The starting design was a helical minibinder of 94 residues, aimed at the ECU07_0355 protein from Encephalitozoon; the target sequence used here may be only one domain of it. Everything below, structures and outcomes alike, was computed, and nothing was measured. Each candidate carried one swap and was compared with the parent, the best design so far; a candidate predicted to do better became the new parent.

Target sequence: MPWYHIQDKKLKLTVRAKPNARNTSIREVTDTEVVVNISAPPADNKANKELVEFISKMLKVPKSLIKIVAGTTCAIKTVVIGTWEGSAGDLEAAVGEMLE
Starting binder sequence: MGELFKIIMALSNEAEKAENAEELERIIKKYFRKLKREKRKKKKKKIYLKFIRVLIKFLKQLKEGRSIETVKLQIRILYHQVKRRYEKEEREED

Folding the sequences together gives this model.
Amino acid sequence: MPWYHIQDKKLKLTVRAKPNARNTSIREVTDTEVVVNISAPPADNKANKELVEFISKMLKVPKSLIKIVAGTTCAIKTVVIGTWEGSAGDLEAAVGEMLE
Amino acid sequence: MGELFKIIMALSNEAEKAENAEELERIIKKYFRKLKREKRKKKKKKIYLKFIRVLIKFLKQLKEGRSIETVKLQIRILYHQVKRRYEKEEREED
Repeated sequence: MPWYHIQDKKLKLTVRAKPNARNTSIREVTDTEVVVNISAPPADNKANKELVEFISKMLKVPKSLIKIVAGTTCAIKTVVIGTWEGSAGDLEAAVGEMLE
Repeated sequence: MGELFKIIMALSNEAEKAENAEELERIIKKYFRKLKREKRKKKKKKIYLKFIRVLIKFLKQLKEGRSIETVKLQIRILYHQVKRRYEKEEREED
């Protein structure tokens, strides 16, 4: 399974969250997941809220379009962006700007 | 910066064509040597050292068994980083 899927302007990301990091940033990208450092603690929804905010900034989309649809209590998460106008290359460029 | 961009773009184009880790390793080593040669010619060596270190990291990942699809992806992301830096510098020189 690739780390992303784009269909009909809907973007799906496989994210591995690493909470309690020094900074929120992209740690690495692999063929199966994007590893995101999250500065917030893992407790409750704090890390998930920060992840959504980070993705919102990275992709320049409103937070309301971003949903964690699977893995909300797990390190590995499925995140769906309901509408995103970019290409695969735009996504790769966006993650490149946020690399630690 | 123009020469760095050309080297990384060529690396990315060739890396996409690699079919196995041995081919990809050979390609990365080829452009690692080109970066080293260009570093010797330039007064501003720090940027070349940065990308030389990145290519060493890619070679290490291949040696450790990381999939070639992951390393290819990371090379594409490196290309995007260099391209954006090159485009920014072109605007600032005008």

In the modelled complex, the binder laid its fourth helix, and the loop just before it, across a strand and a helix of the target. The strand offered E28 and V29 and ran into a loop with T30 and D31. The helix offered G89, E92, A93, G96 and E97. The site was therefore a greasy patch around V29 and W3, ringed by acids. On the binder, L73 and I77 covered the greasy part, R66, R76 and R84 paired with E28, E92 and E97, and S67, T70, Q74, H80 and Q81 added hydrogen bonds.

The first candidate was R66N. In the parent, R66 sat in the loop before helix 4 and formed a salt bridge with the target's E28. Under this variant, interaction with the target was predicted to be strongly disfavoured, so the parent stayed. The model could not settle on a reliable placement for the complex. Asparagine has no charge to offer E28, but losing one charge pair does not clearly account for so large a drop, and the contacts leave it unexplained.

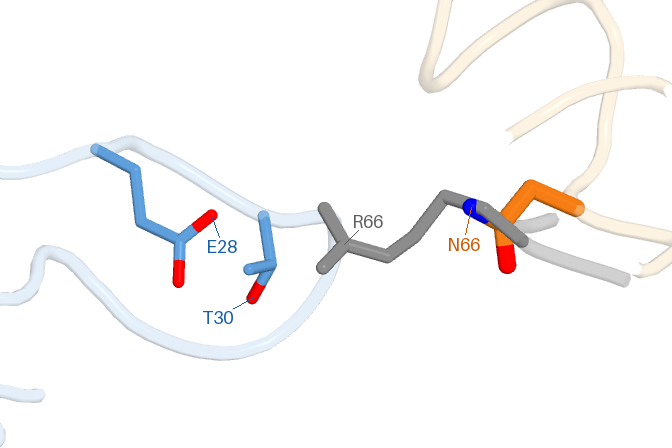
Close-up of R66N, with the old side chain in gray, the new one in orange, and the target's E28 and T30 in blue. In every panel, a dashed line is a polar contact in that particular model; a bond that most other predictions lack is treated as absent in the text.

Next came T70K, near the start of helix 4. T70 packed against the target's T30 and hydrogen-bonded to D31, through both its side chain and its backbone. Applied to the parent, the swap was predicted to disfavor binding by a wide margin, and the parent was kept. Again no trustworthy pose emerged. Lysine's positive charge might seem welcome beside an acid, but it is much longer than threonine, and its bulk was probably hard to fit at this close contact.

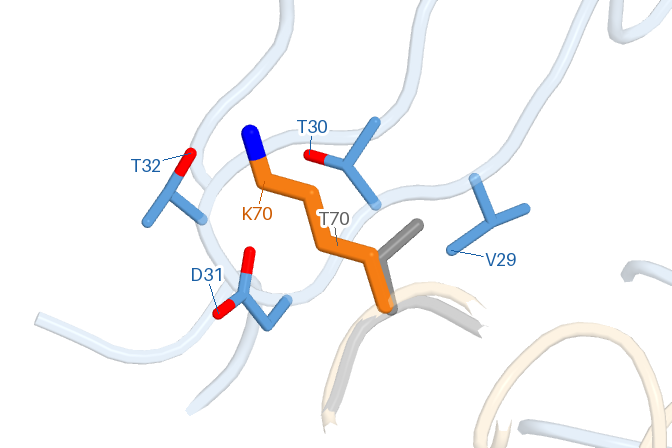
Close-up of T70K, laid onto the parent's pose, with the target's V29, T30, D31 and T32.

The third candidate, H80R, changed the middle of helix 4. H80 packed on the target's G89, E92 and A93 and hydrogen-bonded to E92. The model had this variant associating with the target more readily than the parent, so H80R became the new parent. R80 formed a salt bridge with E92 while still packing on E92 and A93, and a full positive charge facing an acid is the likely benefit. The whole pose also shifted. K50 and K57, on the binder's helix 3, now hydrogen-bonded to the backbone of G96 and E97 and of R27, while S67, E69 and T70 gave up contacts with D31. The gain cannot be assigned to the new salt bridge alone.

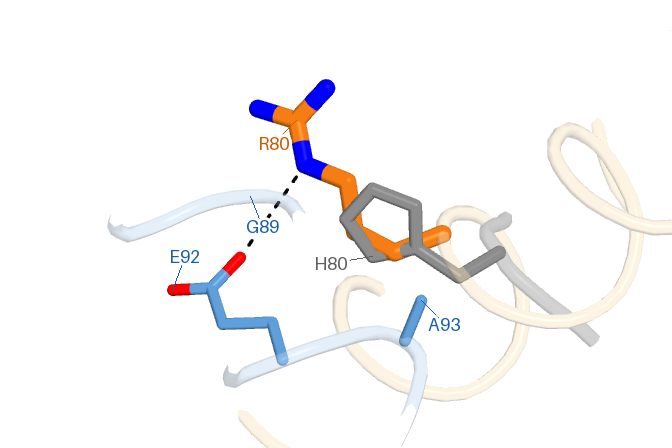
Close-up of H80R, with the target's G89, E92 and A93.

K57L tested one of those helix 3 lysines. In the new parent, K57 hydrogen-bonded to the backbone of the target's R27 and E100 and packed on E100. The variant was predicted to lose a great deal of affinity for the target, and it was set aside. The model gave no dependable pose. Leucine's side chain can neither hydrogen-bond nor carry a charge, so it probably could not replace what lysine did beside these polar groups.

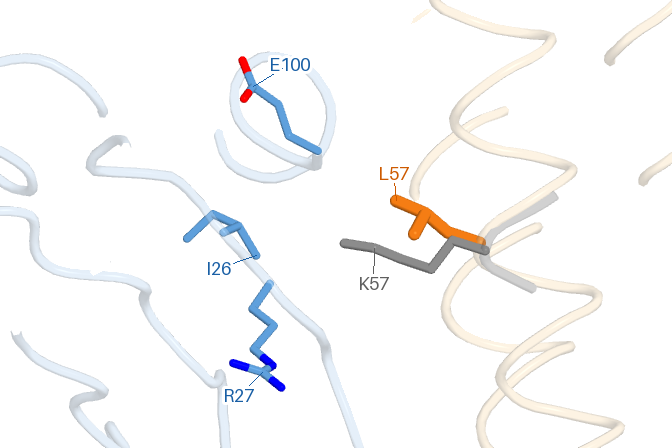
Close-up of K57L, laid onto the parent's pose, with the target's I26, R27 and E100.

The next swap, R84E, reversed a charge toward the end of helix 4. Since the pose shift, R84 had formed a salt bridge with the target's D90 and packed on A93. Following the swap, the binder was predicted to bind the target far less tightly, and the parent stood. E84 still packed on A93 but now placed a negative charge close to D90. Repulsion between like charges is the likely reason, and new contacts from R80 to G89 and from Q81 to E97 did not make up for it.

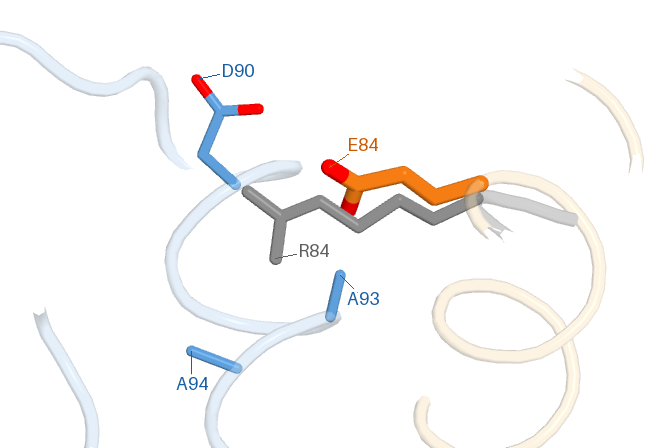
Close-up of R84E, with the target's D90, A93 and A94.

V54I was a much gentler change, adding a single carbon on helix 3. V54 only grazed the target's L99 and E100. In this model, the swap appeared to leave the binder worse at binding the target, though not drastically, and the parent was retained. I54 touched L99 just as lightly and no longer reached E100, while K50 lost its hydrogen bond to the backbone of G96. The extra bulk may have disturbed the neighbouring contacts, but that is a tentative reading.

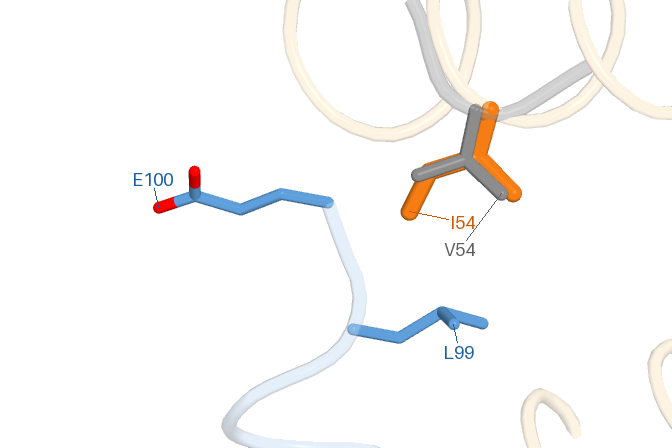
Close-up of V54I, with the target's L99 and E100.

R85A removed a charge next door to R84. R85 formed a salt bridge with the target's E97. Under this variant, interaction with the target was predicted to be disfavoured, and the parent remained in place. A85 held no lasting contact with the target, and a new contact between V54 and E100 did not compensate. The simplest inference is that the lost attraction between opposite charges mattered here.

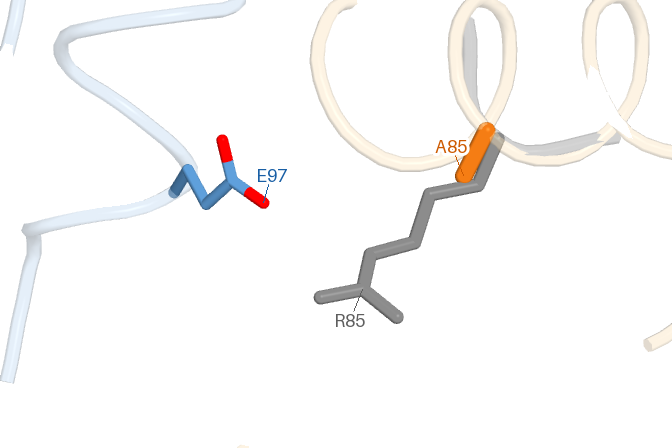
Close-up of R85A, with the target's E97.

L73H went to the greasy centre of helix 4, where L73 packed on the target's V29 and T30. Applied to the parent, it was predicted to disfavor binding heavily, so L73 was kept. H73 found a hydrogen bond to W3 and still packed on V29, yet lost its contact with T30. Histidine is more polar than leucine, which probably suits a greasy patch poorly, even with a hydrogen bond gained.

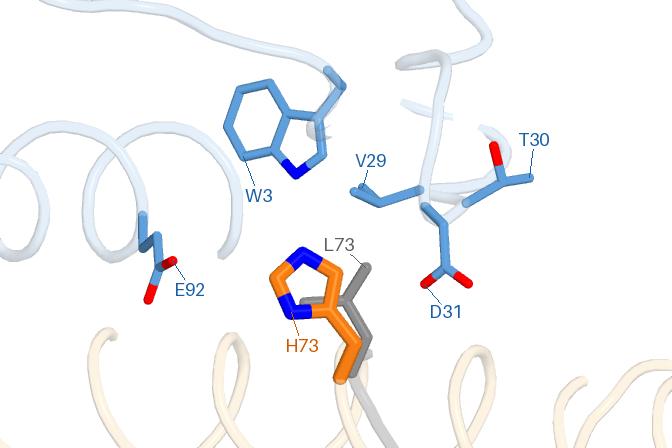
Close-up of L73H, with the target's W3, V29, T30, D31 and E92.

L78R placed a charge elsewhere on helix 4, at a residue that packed on the target's L99. The model had this variant associating with the target less readily than the parent, which therefore stayed. R78 still packed on L99, and T70 and L73 picked up contacts with D31 and W3. Against that, K50 and K57 lost their hydrogen bonds to the backbone of G96, E97 and R27. A charged side chain is a likely mismatch for greasy L99, and the losses on helix 3 may have added to the cost.

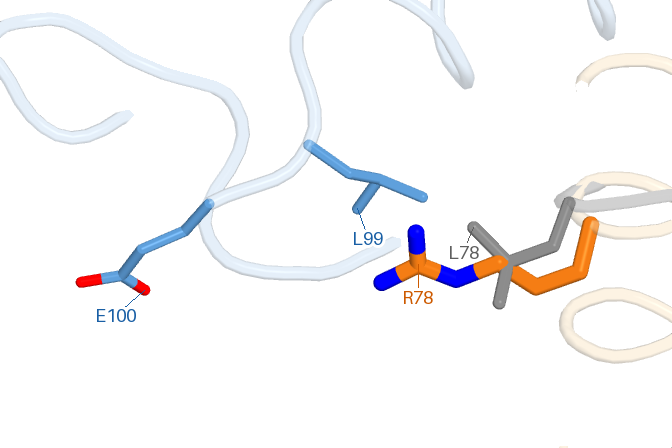
Close-up of L78R, with the target's L99 and E100.

I77F enlarged a greasy residue one turn along from L73. I77 packed on the target's V29, E92 and V95. The variant was predicted to lose much of its affinity for the target, and the parent held. No pose could be modelled with confidence. Phenylalanine is greasy too, so polarity is not the issue; its larger ring was probably too big for the space isoleucine filled.

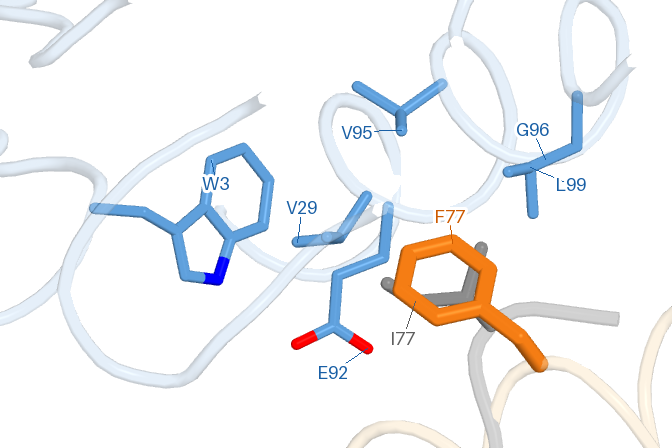
Close-up of I77F, with the target's W3, V29, E92, V95, G96 and L99.

L73I returned to position 73, this time trading one greasy side chain for another of equal size but different branching. L73 still packed on V29 and T30. Following the swap, the binder was predicted to bind the target more tightly, and L73I joined H80R in the new parent. I73 packed on V29 and D31, and Q61 on helix 3 gained a hydrogen bond to E28. With size and greasiness unchanged, the side chain's shape is the likely difference, perhaps helped by the new contact from Q61.

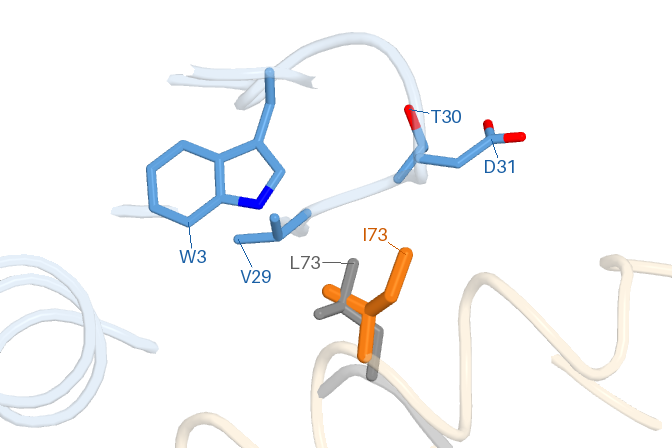
Close-up of L73I, with the target's W3, V29, T30 and D31.

I73Y then tried an aromatic ring at the same position, where I73 now packed on V29 and D31. In this model, the swap appeared to leave the binder much worse at binding the target, and I73 stayed. Y73 was hardly short of partners: it hydrogen-bonded to W3 and E92 and packed on W3 and V29. However, Q61 lost its hydrogen bond to E28, and Q74 stopped packing on E28. The larger side chain probably displaced its neighbours.

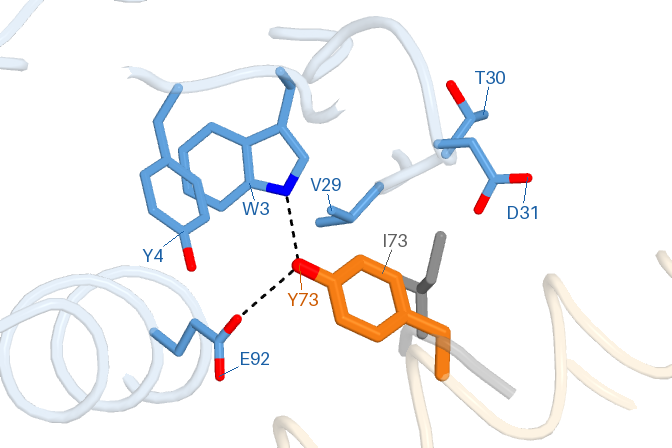
Close-up of I73Y, with the target's W3, Y4, V29, T30, D31 and E92.

R66A revisited the loop, where R66 still formed its salt bridge with E28. Under this variant, interaction with the target was predicted to be essentially unaffected, and the parent was left as it was. A66 made no stable contact with the target, so the salt bridge seems to have contributed little in this parent. R66N had been tried in the original design, so the two results are not a direct comparison.

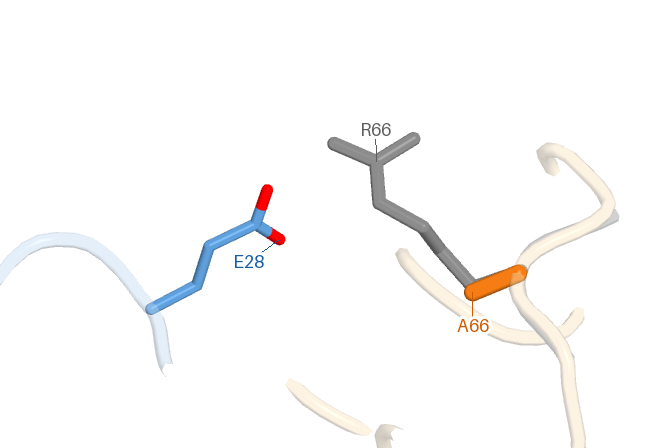
Close-up of R66A, with the target's E28.

Q74F replaced a polar residue on helix 4. Q74 packed on the target's E28 and V29, and its side chain hydrogen-bonded to the backbone of V29. Applied to the parent, the swap was predicted to disfavor binding severely, so Q74 was retained. The model offered no convincing pose. Phenylalanine's side chain cannot make that hydrogen bond, and it is bulkier; either could have contributed.

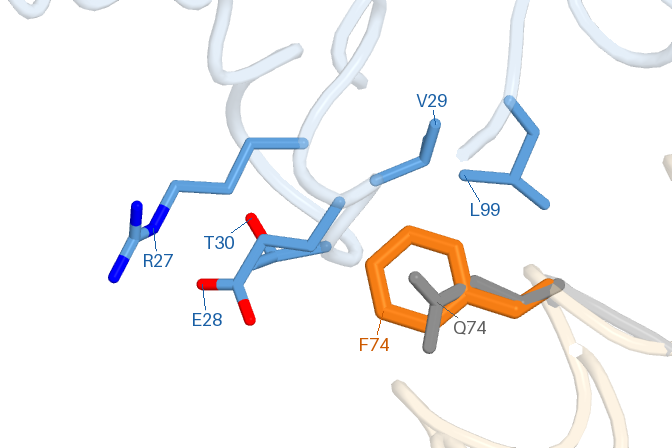
Close-up of Q74F, laid onto the parent's pose, with the target's R27, E28, V29, T30 and L99.

F58M tested the aromatic residue on helix 3 that packed on the target's L99. The model had this variant associating with the target far less readily than the parent, which was kept. M58 made no steady contact with the target, and Q74 stopped packing on V29. Methionine is greasy but lacks the broad ring, which probably explains the lost cover over L99.

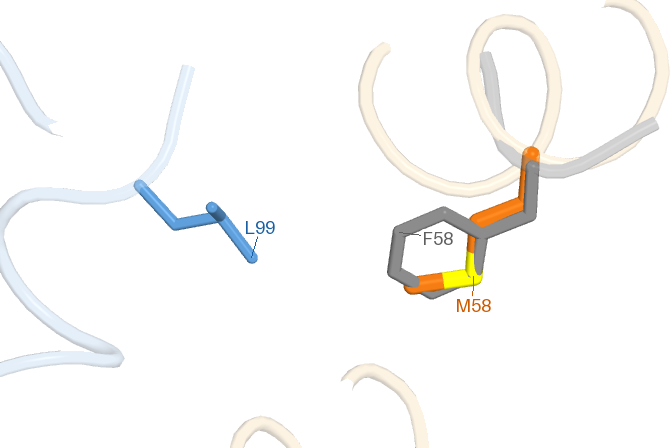
Close-up of F58M, with the target's L99.

I73V trimmed one carbon from I73, which packed on V29 and D31. The variant was predicted to lose affinity for the target, by a clear but not extreme amount, and the parent stood. V73 kept both contacts, and E69 and T70 regained contacts with D31. Meanwhile, K50 and K57 lost their hydrogen bonds to the backbone of G96, R27 and E100. The smaller side chain probably filled the greasy patch less well.

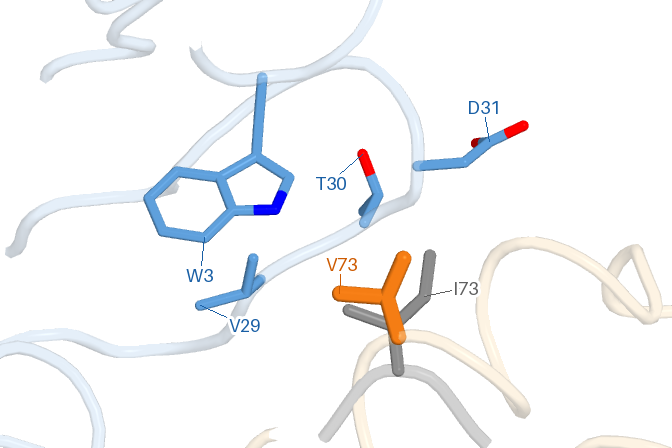
Close-up of I73V, with the target's W3, V29, T30 and D31.

The best design overall was therefore the one carrying H80R/L73I, predicted to bind better than the starting design.

Final binder sequence: MGELFKIIMALSNEAEKAENAEELERIIKKYFRKLKREKRKKKKKKIYLKFIRVLIKFLKQLKEGRSIETVKIQIRILYRQVKRRYEKEEREED

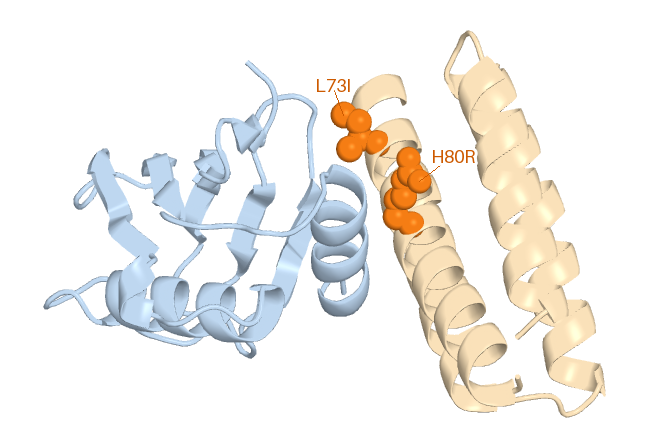
The whole final complex, with the target in pale blue, the binder in pale orange, and the side chains changed from the start, R80 and I73, as orange spheres.

Taken together, the predictions favor a binder that matches this target's acids with positive charge and its greasy patch with side chains of the right size. On helix 4, arginine suits positions 80, 84 and 85, facing E92, D90 and E97; a negative charge at 84 is to be avoided. Charge alone is not enough, though, since lysine at 70 and arginine at 78 were both predicted to hurt. Position 70 favors small, polar threonine, and 78 favors greasy leucine.

Against V29, position 73 favors isoleucine: leucine and valine were predicted to be weaker, and histidine and tyrosine much weaker, even where they gained hydrogen bonds. Position 77 also favors isoleucine over a bulky ring, while Q74 is best left able to hydrogen-bond to the strand's backbone. On helix 3, the predictions favor K57 for the backbone of R27 and E100, F58 for L99, and valine over isoleucine at 54. Position 66 is less certain: alanine was tolerated in the later parent, but asparagine did badly in the original, so neither the salt bridge with E28 nor freedom to vary that residue should be taken for granted.